Mutating a minibinder against a YHS domain-containing protein

The target was a YHS domain-containing protein from Alphaproteobacteria: MGELTRRSFVAAALAASCCGSAKAQNPPLAATRVALKGYDPVSYFTDGRPEKGSSEFTFAFDDTTYWFKSAEHRSLFAADPEHYAPQFDGYCAVQVSRGHKVEADPEAWTITNGKLYVFAGKPGVPIFQEQPVAIAEKAKENWSKLRATQ

The starting binder was: MYEERLEEILSKLSKEQQIFIVKAYIKQVQHLLRRAKEDGGSVSKKLLRPPKKDKKGNVVQFPLNPAGPVTVEEFEERIRFLERLLKEIEAQ

Here is the predicted structure of the unmutated complex.
Amino acid sequence: MGELTRRSFVAAALAASCCGSAKAQNPPLAATRVALKGYDPVSYFTDGRPEKGSSEFTFAFDDTTYWFKSAEHRSLFAADPEHYAPQFDGYCAVQVSRGHKVEADPEAWTITNGKLYVFAGKPGVPIFQEQPVAIAEKAKENWSKLRATQ
Amino acid sequence: MYEERLEEILSKLSKEQQIFIVKAYIKQVQHLLRRAKEDGGSVSKKLLRPPKKDKKGNVVQFPLNPAGPVTVEEFEERIRFLERLLKEIEAQ
């Protein structure tokens, strides 16, 4: 077994006497955005409905944090995050197709072609469903640039 | 370094748990590989910040660190390692 990566600038042993800027390699996720207003992304697939998650059960995936209603749901997500994660980090898919990041209402959702989409409000659902492939493809084109903004 | 951390985690688990965890880690690293390809050959170190353990101490996210791989080539190597490890565990 050998080192596969460059060593980090860790200085945790000096935290009490210095600025501590070189502390632990794995900082807390508290500053990471929580998607879906803390709703559980797995419940849409397993139960067909939005359900609130808890800060007790979390998982970080792409620039965002997801909450789950149970350890079981977090384990399902961890085993296949691309399957369960909402498209576009849980932003409104219609607004992403229009070039904007807008937080979604977790109650405004659909699963189409095995993928979870959410929307800023319930009117977004029928808008998406009239042209789901076209809107999803446009959103996908826009997302590569949008994910880097903020 | 991540291999030593992974072996430490796995040593505390049953065979079935080891298989579940390694399969989950393969999926997680496969995702990072896709992101690296989309992001011009590497990923931001922000994606390498695993969560704290939950209140029960369970670690379900692949143990990454800021010194870990951030490039396509390094993720490909890590996947190959995990796949070999999975076969070894399944053969026990």

All structures and effects of mutations were computed predictions, not measurements.

1. The first step changed the binder's A to I at position 24 and K to L at position 55. A24, in helix 2, lay against target A79, and loop residue K55 against target E56. The variant was a much poorer predicted binder and was dropped. It could not be placed reliably on the target; isoleucine may have been too bulky beside A79, though either mutation could have been responsible.

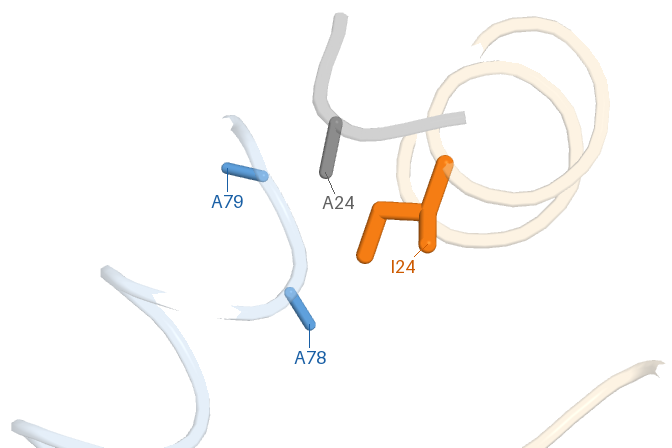
A to I at position 24 beside target A78 and A79, with the old side chain gray, the new one orange and target residues blue. Here and below, any dashes link polar atoms that lie close in one sampled model; only those that persist from model to model count as bonds in the text.

2. Next came P to S at position 66 and G to Y at position 68, both in a loop. P66 grazed target N26, while G68 had no lasting contact. The calculation disfavored the pair. Neither new residue engaged the target and the binder shifted, perhaps because proline and glycine had shaped the loop.

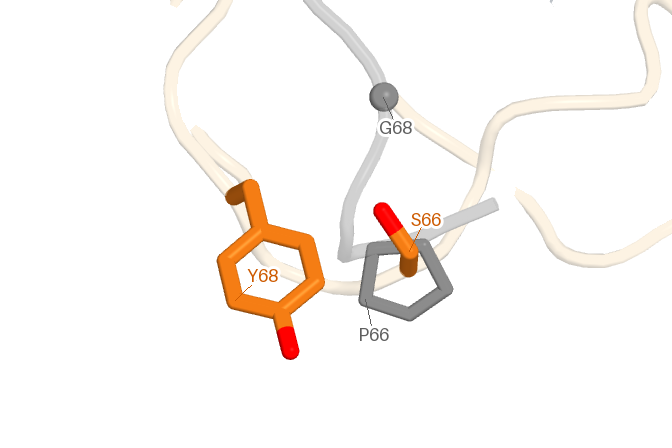
P to S at position 66 and G to Y at position 68, with the old binder superposed on the new pose.

3. R to N at position 35 was paired with E to K at position 74. R35, in helix 2, formed salt bridges with target D62 and D63 and lay against the like-charged target R147; E74, in helix 3, had no stable partner. The predicted effect was strongly negative. No reliable binding arrangement emerged, plausibly because short, neutral asparagine could not replace arginine at the aspartates.

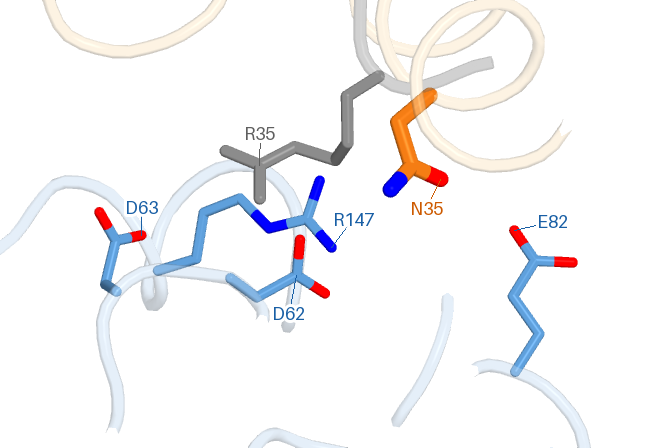
R to N at position 35, overlaid on the earlier pose, with target D62, D63, E82 and R147.

4. The starting binder then received K to L at position 53, in strand 2, and E to K at position 77, in helix 3. Neither old residue touched the target consistently. The pair was predicted to improve binding greatly, and this variant became the working design. The binder adopted a different pose, but neither new residue made a lasting contact, leaving the gain unexplained.

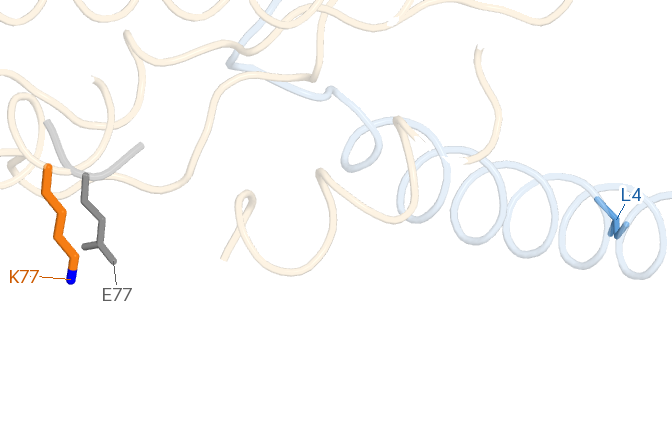
E to K at position 77, with target L4.

5. This step combined A to L at position 24 with D to E at position 39. A24 now only brushed target A78 and A79, and loop residue D39 formed a salt bridge with target R147. The mutations were expected to hurt considerably. L24 pressed against both alanines and E39 kept the bridge, but the binder shifted, separating its F20, E38 and R49 from target A79, R147 and D62, respectively. As in step 1, position 24 may have lacked room for a larger side chain.

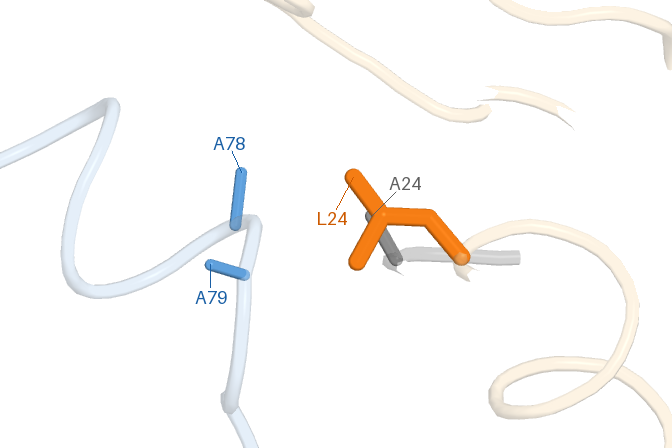
A to L at position 24, with target A78 and A79.

6. K to D at position 55 and F to Y at position 62 altered loop residues that had no regular target contact in the working design. The result was a poorer predicted binder. D55 stayed unengaged, Y62 skimmed target N26, and binder R49 lost its hydrogen bond to the target D62 backbone, a possible indirect cost.

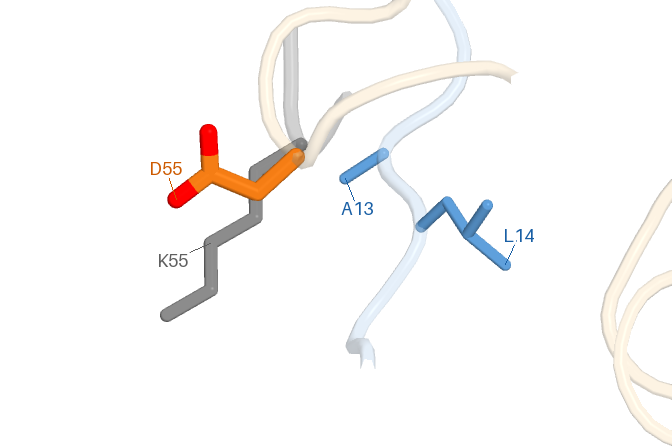
K to D at position 55, with target A13 and L14 and the old binder superposed on the new pose.

7. Helix 2 received H to Y at position 31 and L to H at position 32. H31 nestled against target F61, D62 and E82, hydrogen bonding to both acids, while L32 grazed D62. The calculation strongly disfavored this variant. Y31 kept the packing but lost the bond to E82, H32 found no partner, and the salt bridges from binder R35 to target D63 and binder E38 to target R147 broke. Compact histidine, with two ring nitrogens, probably fitted between the acids better than tyrosine.

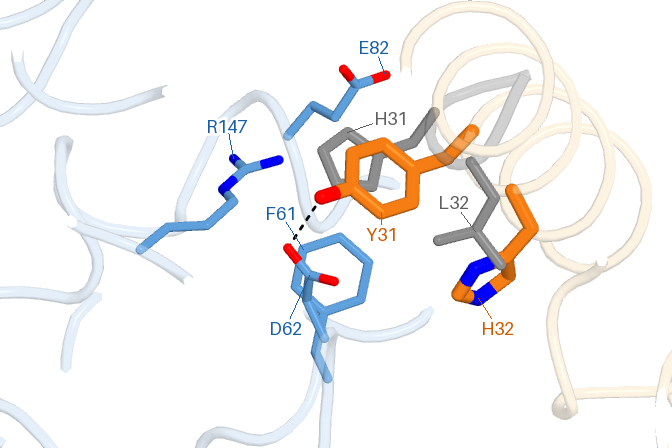
H to Y at position 31 and L to H at position 32, with target F61, D62, E82 and R147.

8. F to A at position 20 accompanied another try of L to H at position 32. F20, in helix 2, rested on target A79, and L32 lightly touched target D62. Together they were predicted to impair binding severely. A20 lost contact, H32 brushed D62, and binder L47 and R49 let go of D62. Losing the aromatic ring may have mattered, but H32 was shared with step 7 and could also have contributed.

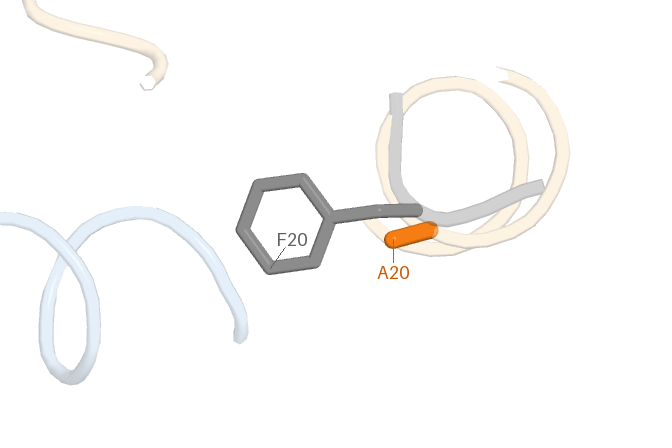
F to A at position 20, with the old binder superposed on the new pose.

9. The next mutations were K to N at position 27 and L to H at position 47. K27, in helix 2, skimmed target A79 and D80, and loop residue L47 lay against target D62 and D63. The predicted effect was large and negative. N27 gained a hydrogen bond to the A79 backbone, but H47 disengaged, and binder R49 and V59 lost their bonds to the target backbone. Leucine may have been holding the loop in place.

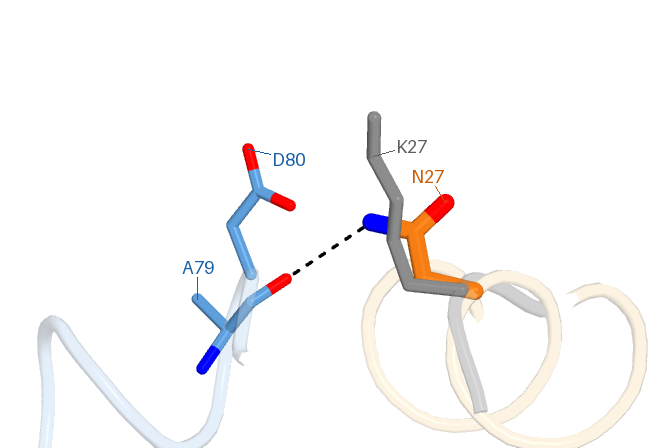
K to N at position 27, with target A79 and D80.

10. L to F at position 47 came with L to I at position 64. L47 sat on target D62 and D63, while L64, also in a loop, grazed target L29 and T32. This was a much poorer predicted binder. In a different pose, I64 settled against L29 but F47 had no stable contact, suggesting that hydrophobicity alone was not enough at position 47.

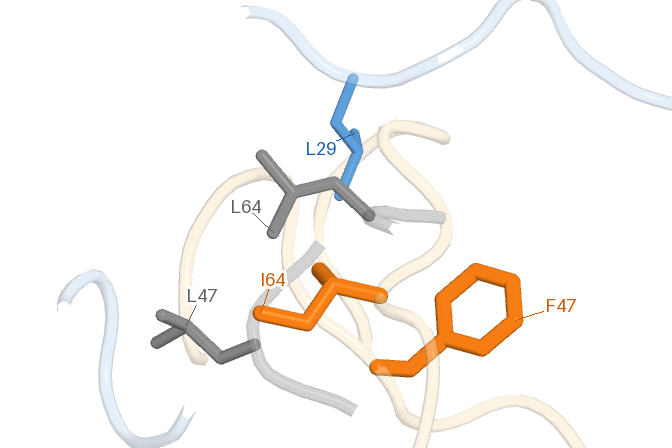
L to I at position 64 and L to F at position 47, with target L29 and the old binder superposed on the new pose.

11. This step introduced N to D at position 58 and P to R at position 66. N58, in strand 3, brushed target A71 and R74; P66 no longer contacted the target steadily. The calculation favored the pair, and both mutations joined the working design. D58 packed against A71, R66 remained unengaged, and binder F20 left target A79. A negative charge near R74 might have helped, although no salt bridge appeared and neither mutation was tested alone.

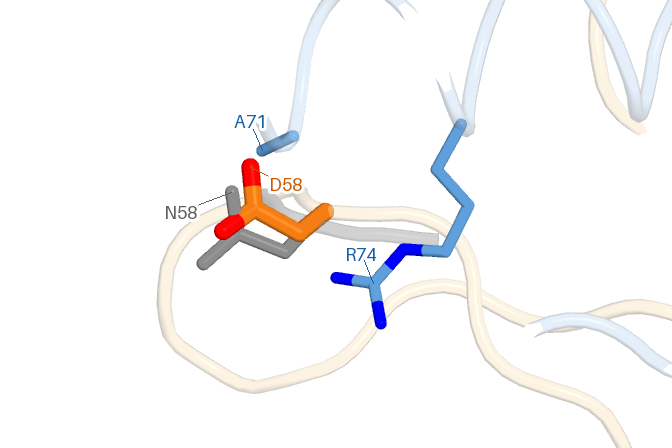
N to D at position 58, with target A71 and R74 and the old binder superposed on the new pose.

12. Y to F at position 2, in helix 1, was combined with F to Y at position 62. Neither old residue had a persistent target contact. The pair was expected to hurt greatly. Y62 lay against target F59 in a different pose. That contact did not explain the decline, though both variants carrying Y62 were disfavored.

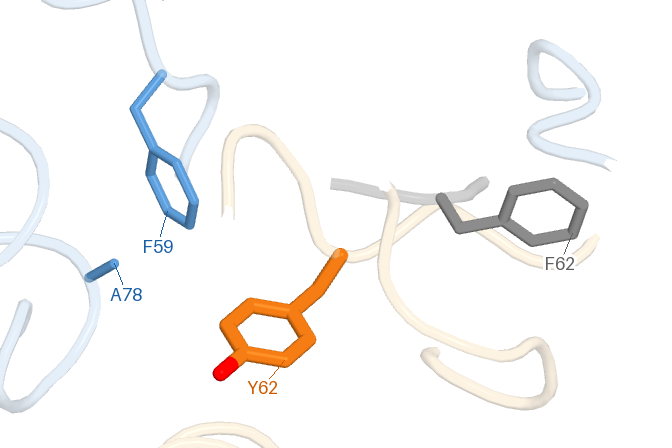
F to Y at position 62, with target F59 and A78 and the old binder superposed on the new pose.

13. Q to E at position 17, in helix 2, and K to P at position 45, in a loop, also replaced residues without stable target partners. They were predicted to impair binding sharply. E17 stayed unengaged and P45 grazed target D63, while binder R35, L47 and R49 lost contacts with target D63, D62 and A60, respectively. Proline's restricted backbone may have distorted the loop.

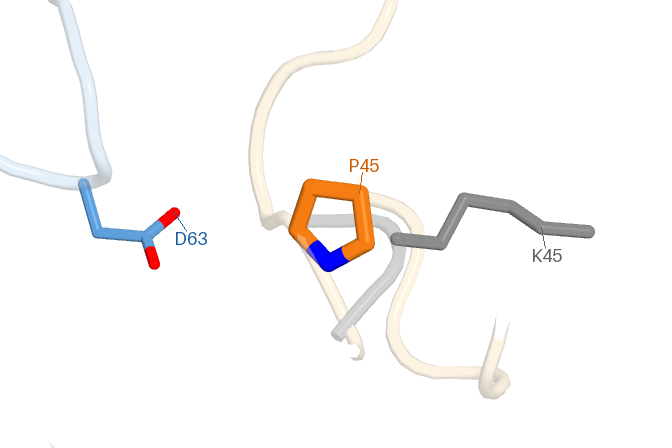
K to P at position 45, with target D63 and the old binder superposed on the new pose.

14. V to T at position 59 was paired with N to Q at position 65. V59, in strand 3, made a backbone hydrogen bond to target R74 and rested on target R74, S75 and A78; loop residue N65 brushed target N26. The predicted effect was negative. T59 kept the backbone bond and added a hydrogen bond to S75 but stopped packing against R74, while Q65 skimmed target L29. The polar contact perhaps failed to repay the lost packing.

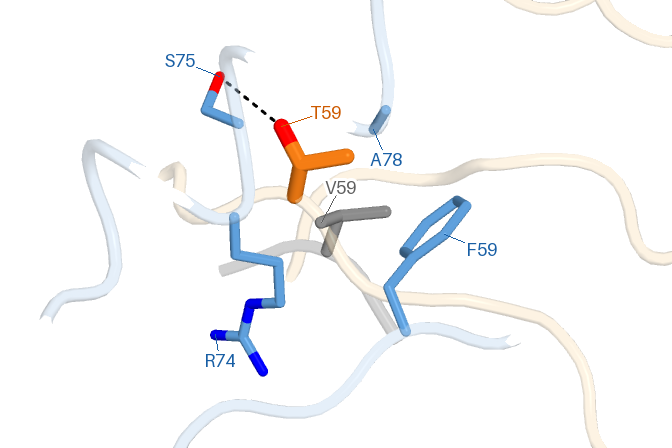
V to T at position 59, with target F59, R74, S75 and A78.

15. E to T at position 3 came with L to I at position 47. E3, in helix 1, hydrogen bonded to target S17, and L47 lay against target D62 and D63. The variant was heavily disfavored by the calculation. Neither new residue held its contact, and binder E38, R49 and V59 also lost interactions. Threonine may have been too short, and isoleucine, like histidine and phenylalanine, apparently could not reproduce leucine's fit.

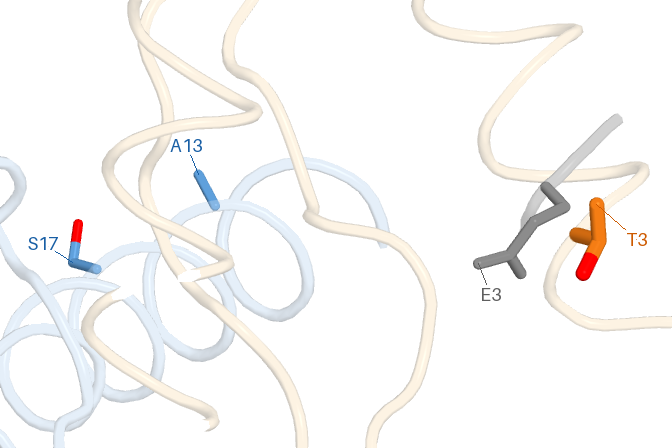
E to T at position 3, with target A13 and S17.

The best design, a much better predicted binder than the start, carried only the mutations from steps 4 and 11: MYEERLEEILSKLSKEQQIFIVKAYIKQVQHLLRRAKEDGGSVSKKLLRPPKLDKKGDVVQFPLNRAGPVTVEEFEKRIRFLERLLKEIEAQ

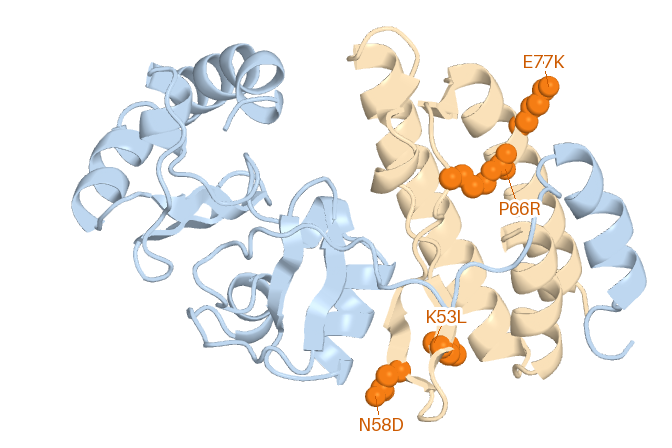
The final complex, with the target pale blue, the binder pale orange and side chains that differ from the start as orange spheres.

Against this target, the predictions favored a helix with complementary polar side chains: histidine at binder position 31 between target D62 and E82, arginines at 34 and 35 for target E82, D62 and D63, and glutamate at 38 for target R147. Beside it, they favored leucine at 47 against target D62 and D63, and valine at 59 against target R74, S75 and A78. Binder R49 and Q61 bonded to the target backbone, D58 and F20 rested on target A71 and S75, and helices 1 and 3 touched the target between V10 and S17.

The calculation disfavored variants that enlarged position 24, put proline at 45, histidine at 32 or tyrosine at 62, or replaced binder H31, R35, L47 or V59, even when new contacts appeared. Because mutations came in pairs and some contacting positions were never varied, these single-residue preferences remained inferences.